Nanobody recognition of a helix-turn-helix protein from Niabella

The target was an HTH cro/C1-type domain-containing protein from Niabella, possibly a single domain of it. The binder was a nanobody (VHH) of 114 residues.

Target sequence: MLLTGIAIVAKQLREKLGLSQEEVVNDIKIKTDISIHIGRIETAVGNISVSNLSLLCEYYNISLSKFMTKVEEAMKKIKRQK

Starting binder sequence: QVQLVESGGGLVQAGGSLRLSCAASGSDFNILVMGWYRQAPGKQRELVAAIGLSGSTKYADSVKGRFTLSRDNAKNTVYLQMNSLKPEDTAVYYCNVRTGGEYWGQGTQVTVSS

A model of the two together, with the target as the first chain:
Amino acid sequence: MLLTGIAIVAKQLREKLGLSQEEVVNDIKIKTDISIHIGRIETAVGNISVSNLSLLCEYYNISLSKFMTKVEEAMKKIKRQK
Amino acid sequence: QVQLVESGGGLVQAGGSLRLSCAASGSDFNILVMGWYRQAPGKQRELVAAIGLSGSTKYADSVKGRFTLSRDNAKNTVYLQMNSLKPEDTAVYYCNVRTGGEYWGQGTQVTVSS
Repeated sequence: MLLTGIAIVAKQLREKLGLSQEEVVNDIKIKTDISIHIGRIETAVGNISVSNLSLLCEYYNISLSKFMTKVEEAMKKIKRQK
Repeated sequence: QVQLVESGGGLVQAGGSLRLSCAASGSDFNILVMGWYRQAPGKQRELVAAIGLSGSTKYADSVKGRFTLSRDNAKNTVYLQMNSLKPEDTAVYYCNVRTGGEYWGQGTQVTVSS
């Protein structure tokens, strides 16, 4: 599941930095004036636009291609558990 | 790569003040968290203070009310104003910066004499 993979990777990047979801929302809002619902992304509730995904990757200093590579790795682990 | 330049340490009498600075350079990364850790002889390195992009701060209980952390996002520089210094604050202070990777300064000695 793609959205579950995105949720896993987004949470990993945030926790590695020691940031709360609220801190990430605030950081992105102050830099871009865009509100991204980090909690919904990290619980795989609803879609994320390509535009917002790109903005999230920019915030975390990770290329979209590297982010999606991590997502595909997470999806493989999910499939192995089924 | 991120390079860190620390300044502002030294010797000060108890009750005095010092201001530490740490400038981050090297590339156009978002510097997501900036802050200070300290390590006294024979002790583990501990968080002193950290600040995020939006200015959200976290302080160790032992420094709350005495130390103030701020950052200048245009200069990628973090400042630690240390007031009402105590001998217990004597330590090597390390700048810490997180971008996804983690980077440490070389450390600056702060010595508080009684």

The site comprised the target's helical residues K16, L17, E23, N26, D27, I30, K31, E58, Y59 and Y60, together with G18, L19 and N61 in loops. Numbering is sequential along each chain and follows no antibody scheme. All structures and binding outcomes were computed from models of the complex rather than measured. Each variant was made from, and compared with, the best design so far, called the parent.

1. G52R replaced a glycine in the binder's CDR2 that only grazed target D27. The variant was predicted to lose much of its affinity. It could not be placed confidently on the target, possibly because arginine was too long for the available space.

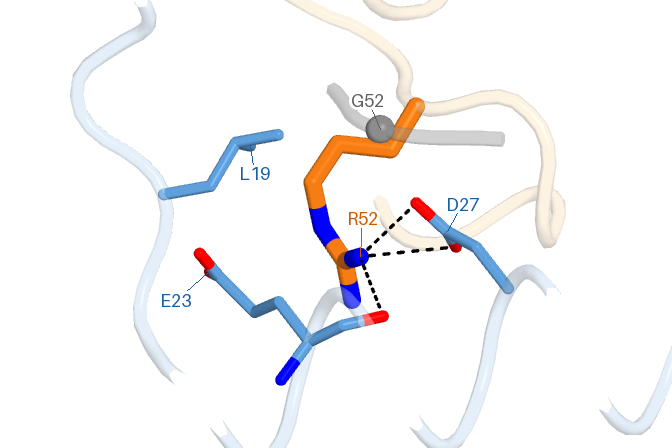
G52R near target L19, E23 and D27, with the old side chain in gray, the new one in orange and target residues in blue. Throughout, dashed lines are the polar contacts of just the one model drawn; the text follows the consensus of the predictions, so the two can differ.

2. G100V altered a CDR3 glycine in slight contact with target K16 and L17. In predicted binding, it was a large step backward from the parent. No reliable complex emerged. The loop may have needed either the small size of glycine or its backbone freedom.

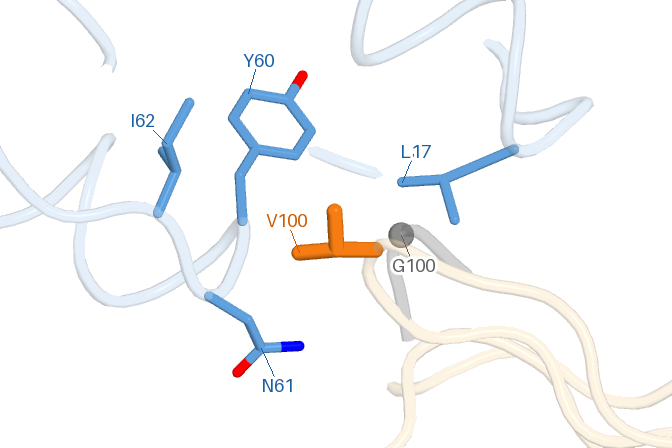
G100V, overlaid on the parent's pose, with target L17, Y60, N61 and I62.

3. S56R exchanged a CDR2 serine that lay just within reach of target E23. For modelled binding to the target, it was very harmful. The binder's placement became uncertain, suggesting that a nearby acid was not enough to make a bulky cation acceptable.

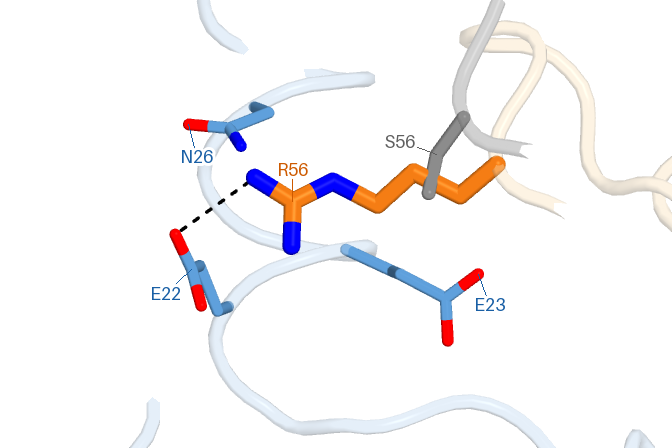
S56R beside target E22, E23 and N26.

4. N30M replaced a CDR1 asparagine that hydrogen-bonded to target K31 and the backbone of E58 and Y59, while its own backbone bonded to target N61. Predicted affinity fell sharply, and no convincing binding mode remained. Methionine lacks the amide that donates and accepts hydrogen bonds, which probably undid the network.

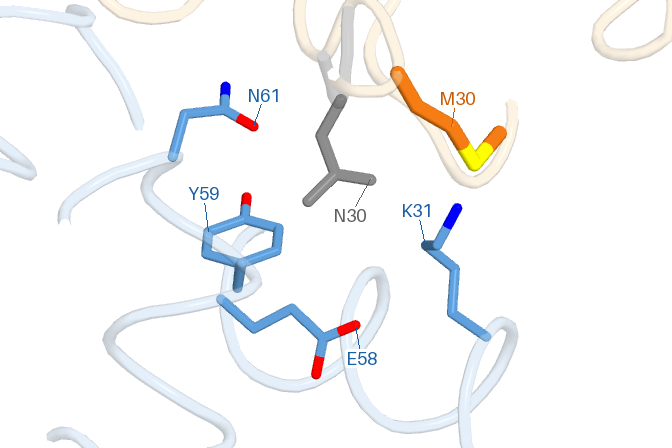
N30M, overlaid on the parent's pose, with target K31, E58, Y59 and N61.

5. S54R changed a CDR2 serine that rested against target N26 and D27, bonding to D27 through both hydroxyl and backbone. In computed binding, it was a major setback. The model gave no dependable arrangement, and arginine probably could not fit where the short hydroxyl had reached the carboxylate.

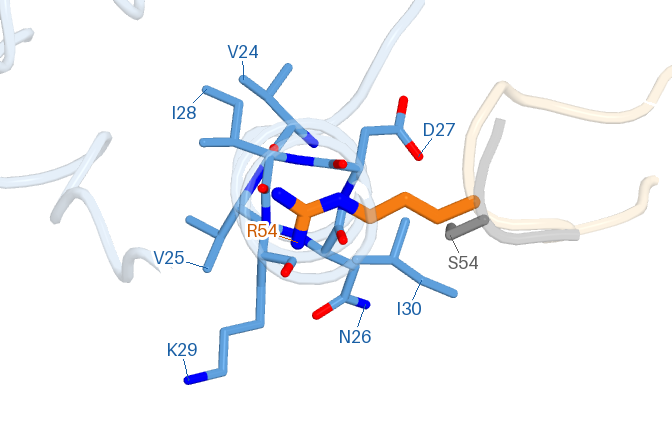
S54R, overlaid on the parent's pose, with the target stretch from V24 to I30.

6. G52M put methionine in place of the binder glycine that skimmed target D27. It was predicted to harm binding. The methionine lay against target L19 and E23, but binder S54 lost its packing with target N26. The long side chain may have gained its contacts by displacing the rest of CDR2.

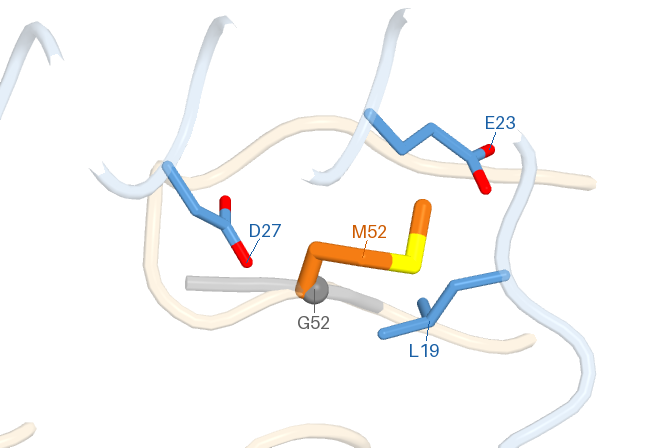
G52M among target L19, E23 and D27.

7. G100L introduced leucine at the CDR3 glycine bordering target K16 and L17. The variant was expected to bind far more weakly and had no well-defined position on the target. As with valine, a branched hydrophobic group may have crowded the interface or distorted the loop.

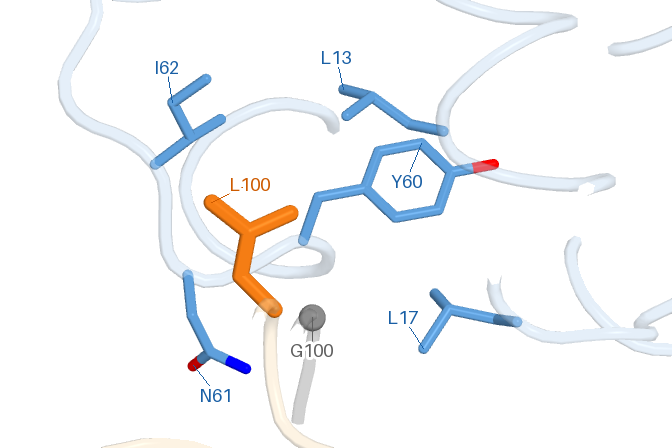
G100L with target L13, L17, Y60, N61 and I62.

8. L32I swapped a CDR1 leucine, which packed against target L17, Y59 and Y60, for its isomer. In predicted binding, it was an improvement, and the variant became the parent. Isoleucine kept the contacts with L17 and Y59 but gave up Y60. The contacts alone did not explain the gain, although branching nearer the backbone may have suited this hydrophobic patch.

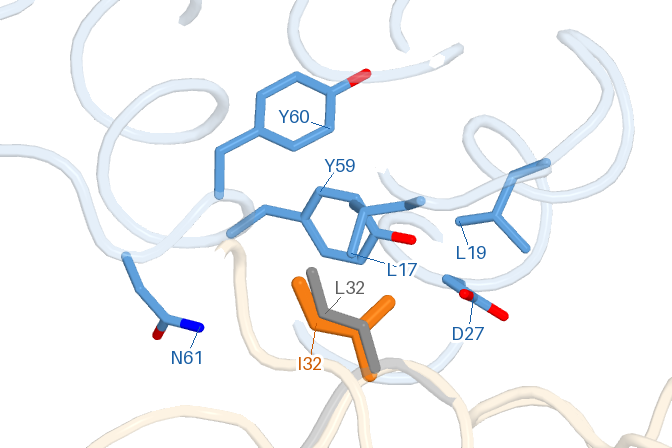
L32I with target residues including L17, Y59 and Y60.

9. F29I replaced a CDR1 phenylalanine that leaned on target N61. For modelled binding, it was essentially inconsequential, and it was not carried forward. Isoleucine made the same contact, suggesting that an aromatic ring was not required.

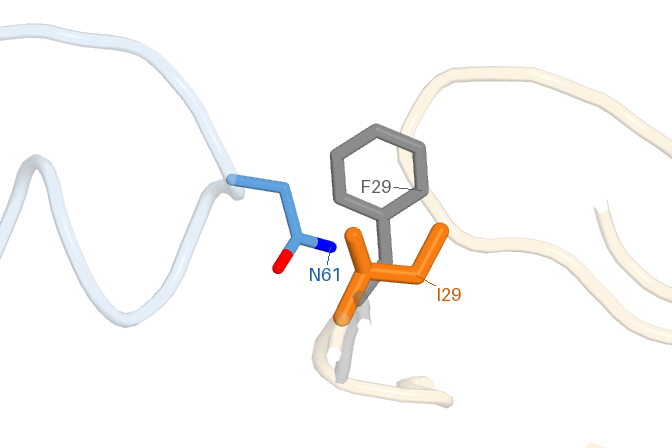
F29I beside target N61.

10. I32G removed the binder side chain that covered target L17 and Y59. The variant lost a great deal of predicted affinity and could not be positioned with confidence. Glycine presumably left the hydrophobic patch unfilled and may also have loosened CDR1.

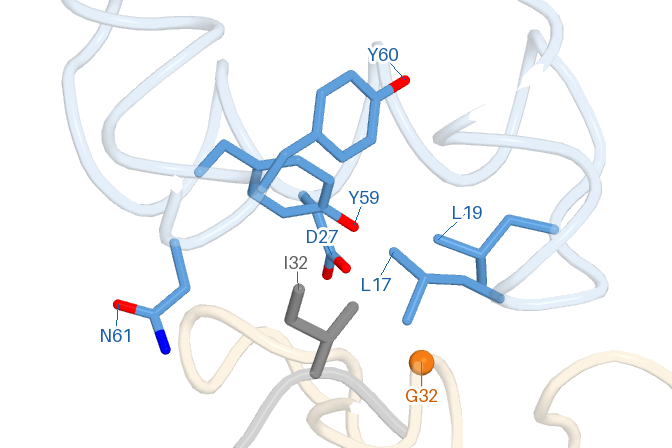
I32G with target residues including L17, L19 and Y59.

11. R98S shortened a CDR3 arginine that lay against target L17 and hydrogen-bonded to its backbone. In computed binding, it fell far behind the parent. No trustworthy complex resulted, and serine was probably too short to supply either interaction.

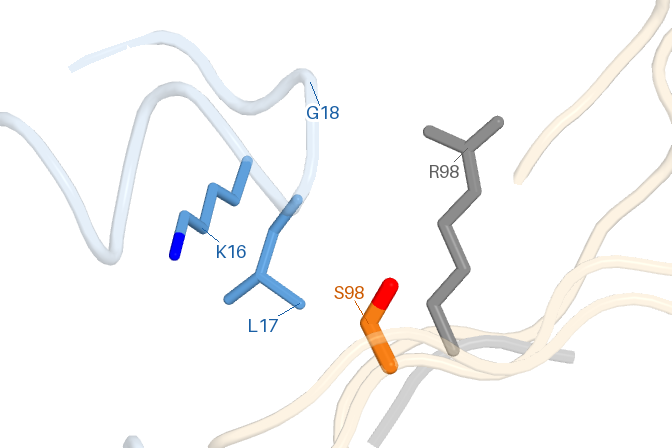
R98S near target K16, L17 and G18.

12. N30L replaced the binder asparagine that, in this parent, hydrogen-bonded to target K31 and N61 and to the backbone of E58 and Y59. It was predicted to damage binding severely, and the binding mode was left unresolved. Leucine is close to asparagine in size, so the result pointed to a need for the polar amide.

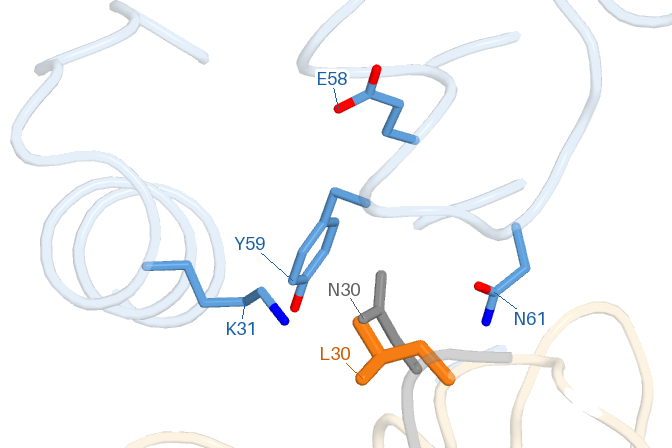
N30L among target K31, E58, Y59 and N61.

13. G52N placed asparagine at the CDR2 glycine that scarcely met target D27. The variant gained predicted affinity and became the parent, now carrying L32I+G52N. The asparagine packed against D27 and hydrogen-bonded to it. A short polar group apparently reached the carboxylate without the crowding inferred for methionine and arginine.

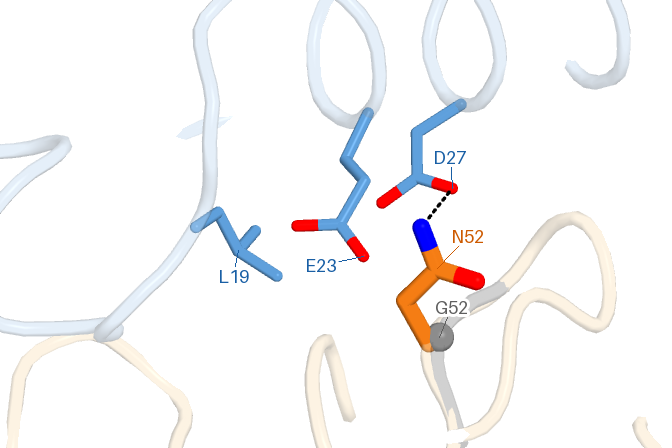
G52N among target L19, E23 and D27.

14. N52R exchanged that binder asparagine, with its packing and hydrogen bond to target D27, for arginine. In modelled binding, it was a long step backward. Arginine here again yielded no credible placement, suggesting that its bulk outweighed any attraction to the nearby acids.

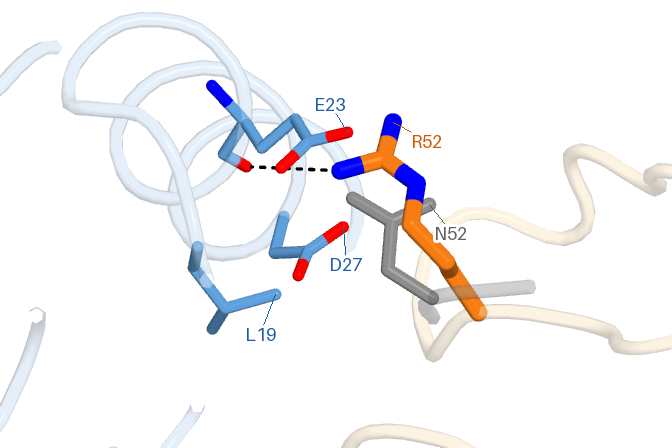
N52R near target L19, E23 and D27.

15. N52K substituted lysine for the same binder asparagine bonded to target D27. For predicted binding, it was strongly detrimental. Lysine packed against target L19 and E23 and formed a salt bridge with E23, but no longer engaged D27. Binder N30 lost hydrogen bonds to target N61 and the Y59 backbone, and binder I32 took over from V33 in touching target L19. The salt bridge seemed to come at the cost of a shift across the interface.

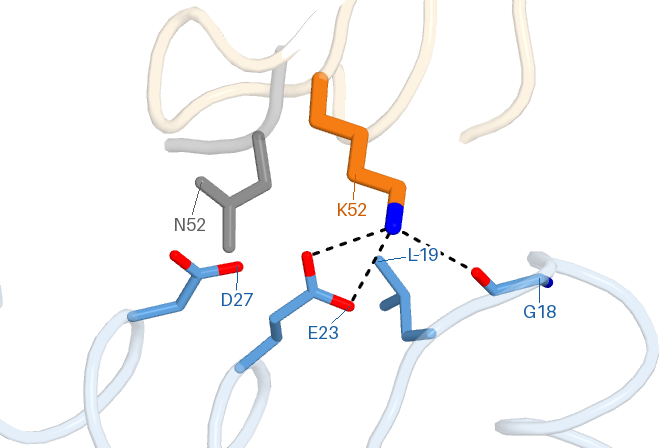
N52K with target G18, L19, E23 and D27.

16. N30E put an acid in place of the binder asparagine that packed against target K31 and bonded to K31, N61 and the backbone of E58 and Y59. Computed affinity dropped steeply. Glutamate formed a salt bridge with K31 and kept its backbone bond to N61, but lost the other links. Unlike an amide, its carboxylate cannot donate hydrogen bonds to backbone carbonyls, a loss that the ion pair apparently did not repay.

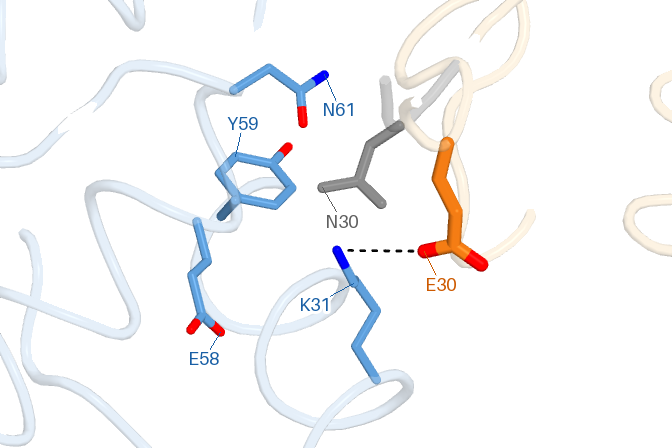
N30E among target K31, E58, Y59 and N61.

17. S54D altered the binder serine that touched target N26 and bonded to D27 through side chain and backbone. In expected binding, it was far inferior to the parent. No clear binding geometry was found, plausibly because the new carboxylate repelled D27 where the hydroxyl had donated a hydrogen bond.

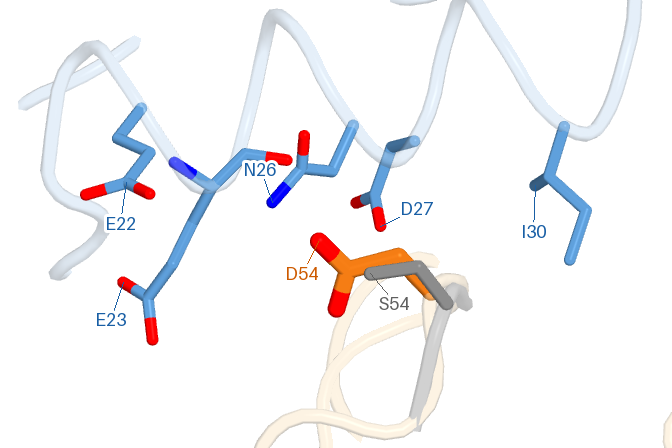
S54D, overlaid on the parent's pose, with target E22, E23, N26, D27 and I30.

18. R98F replaced the binder arginine that contacted target L17 and bonded to its backbone. It was predicted to be highly unfavorable for binding, and the complex could not be modelled with confidence. Taken with the serine variant, this suggested that the position needed both reach and a hydrogen-bond donor.

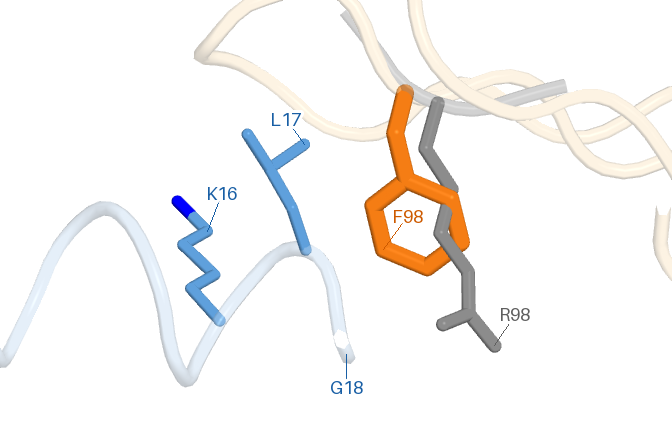
R98F near target K16, L17 and G18.

19. S54H introduced histidine at the binder serine adjoining target N26 and bonded to D27. The variant lost much of its predicted affinity. Histidine preserved the hydrogen bonds to D27 but packed against target E23 and I30 instead of N26. Binder N52 lost its packing with D27, and binder L53 lost both its backbone bond to D27 and its contact with target K31. The ring probably pushed its CDR2 neighbors out of position.

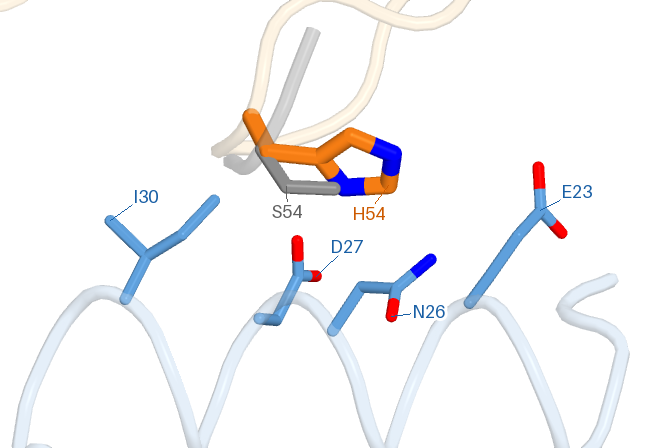
S54H with target E23, N26, D27 and I30.

The best design overall was L32I+G52N, which was predicted to bind far better than the starting nanobody and had a confidently modelled interface.

Final binder sequence: QVQLVESGGGLVQAGGSLRLSCAASGSDFNIIVMGWYRQAPGKQRELVAAINLSGSTKYADSVKGRFTLSRDNAKNTVYLQMNSLKPEDTAVYYCNVRTGGEYWGQGTQVTVSS

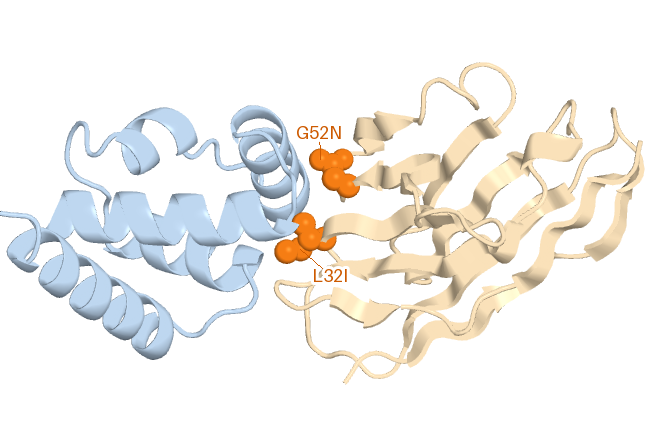
The whole final complex, with the target in pale blue, the binder in pale orange and the side chains of L32I+G52N as orange spheres.

For this target, the predictions favored compact polar groups on either side of a hydrophobic contact. In the binder's CDR1, that meant asparagine at position 30, bonding to target K31, N61 and the backbone of E58 and Y59, and isoleucine at 32, against target L17 and Y59. Position 29 accepted either phenylalanine or isoleucine. In CDR2, it meant asparagine at 52 and serine at 54, which joined the backbone of binder L53 in bonding to target D27. In CDR3, it meant arginine at 98, reaching target L17, and glycine at 100.

Further contacts supported the final model. Binder V33 lay against target L19, binder S56 and K58 engaged target E23, and the backbone of binder T99 bonded to target N61. Of these positions, only 56 was varied, and serine was preferred to arginine.

The predictions disfavored long side chains at binder position 52, bulk or negative charge at 54, branched hydrophobic groups at 100, and loss of the amide at 30, the hydrophobic side chain at 32 or the arginine at 98. They also favored keeping the close-fitting hydrogen bonds at positions 30 and 52 over trading them for salt bridges.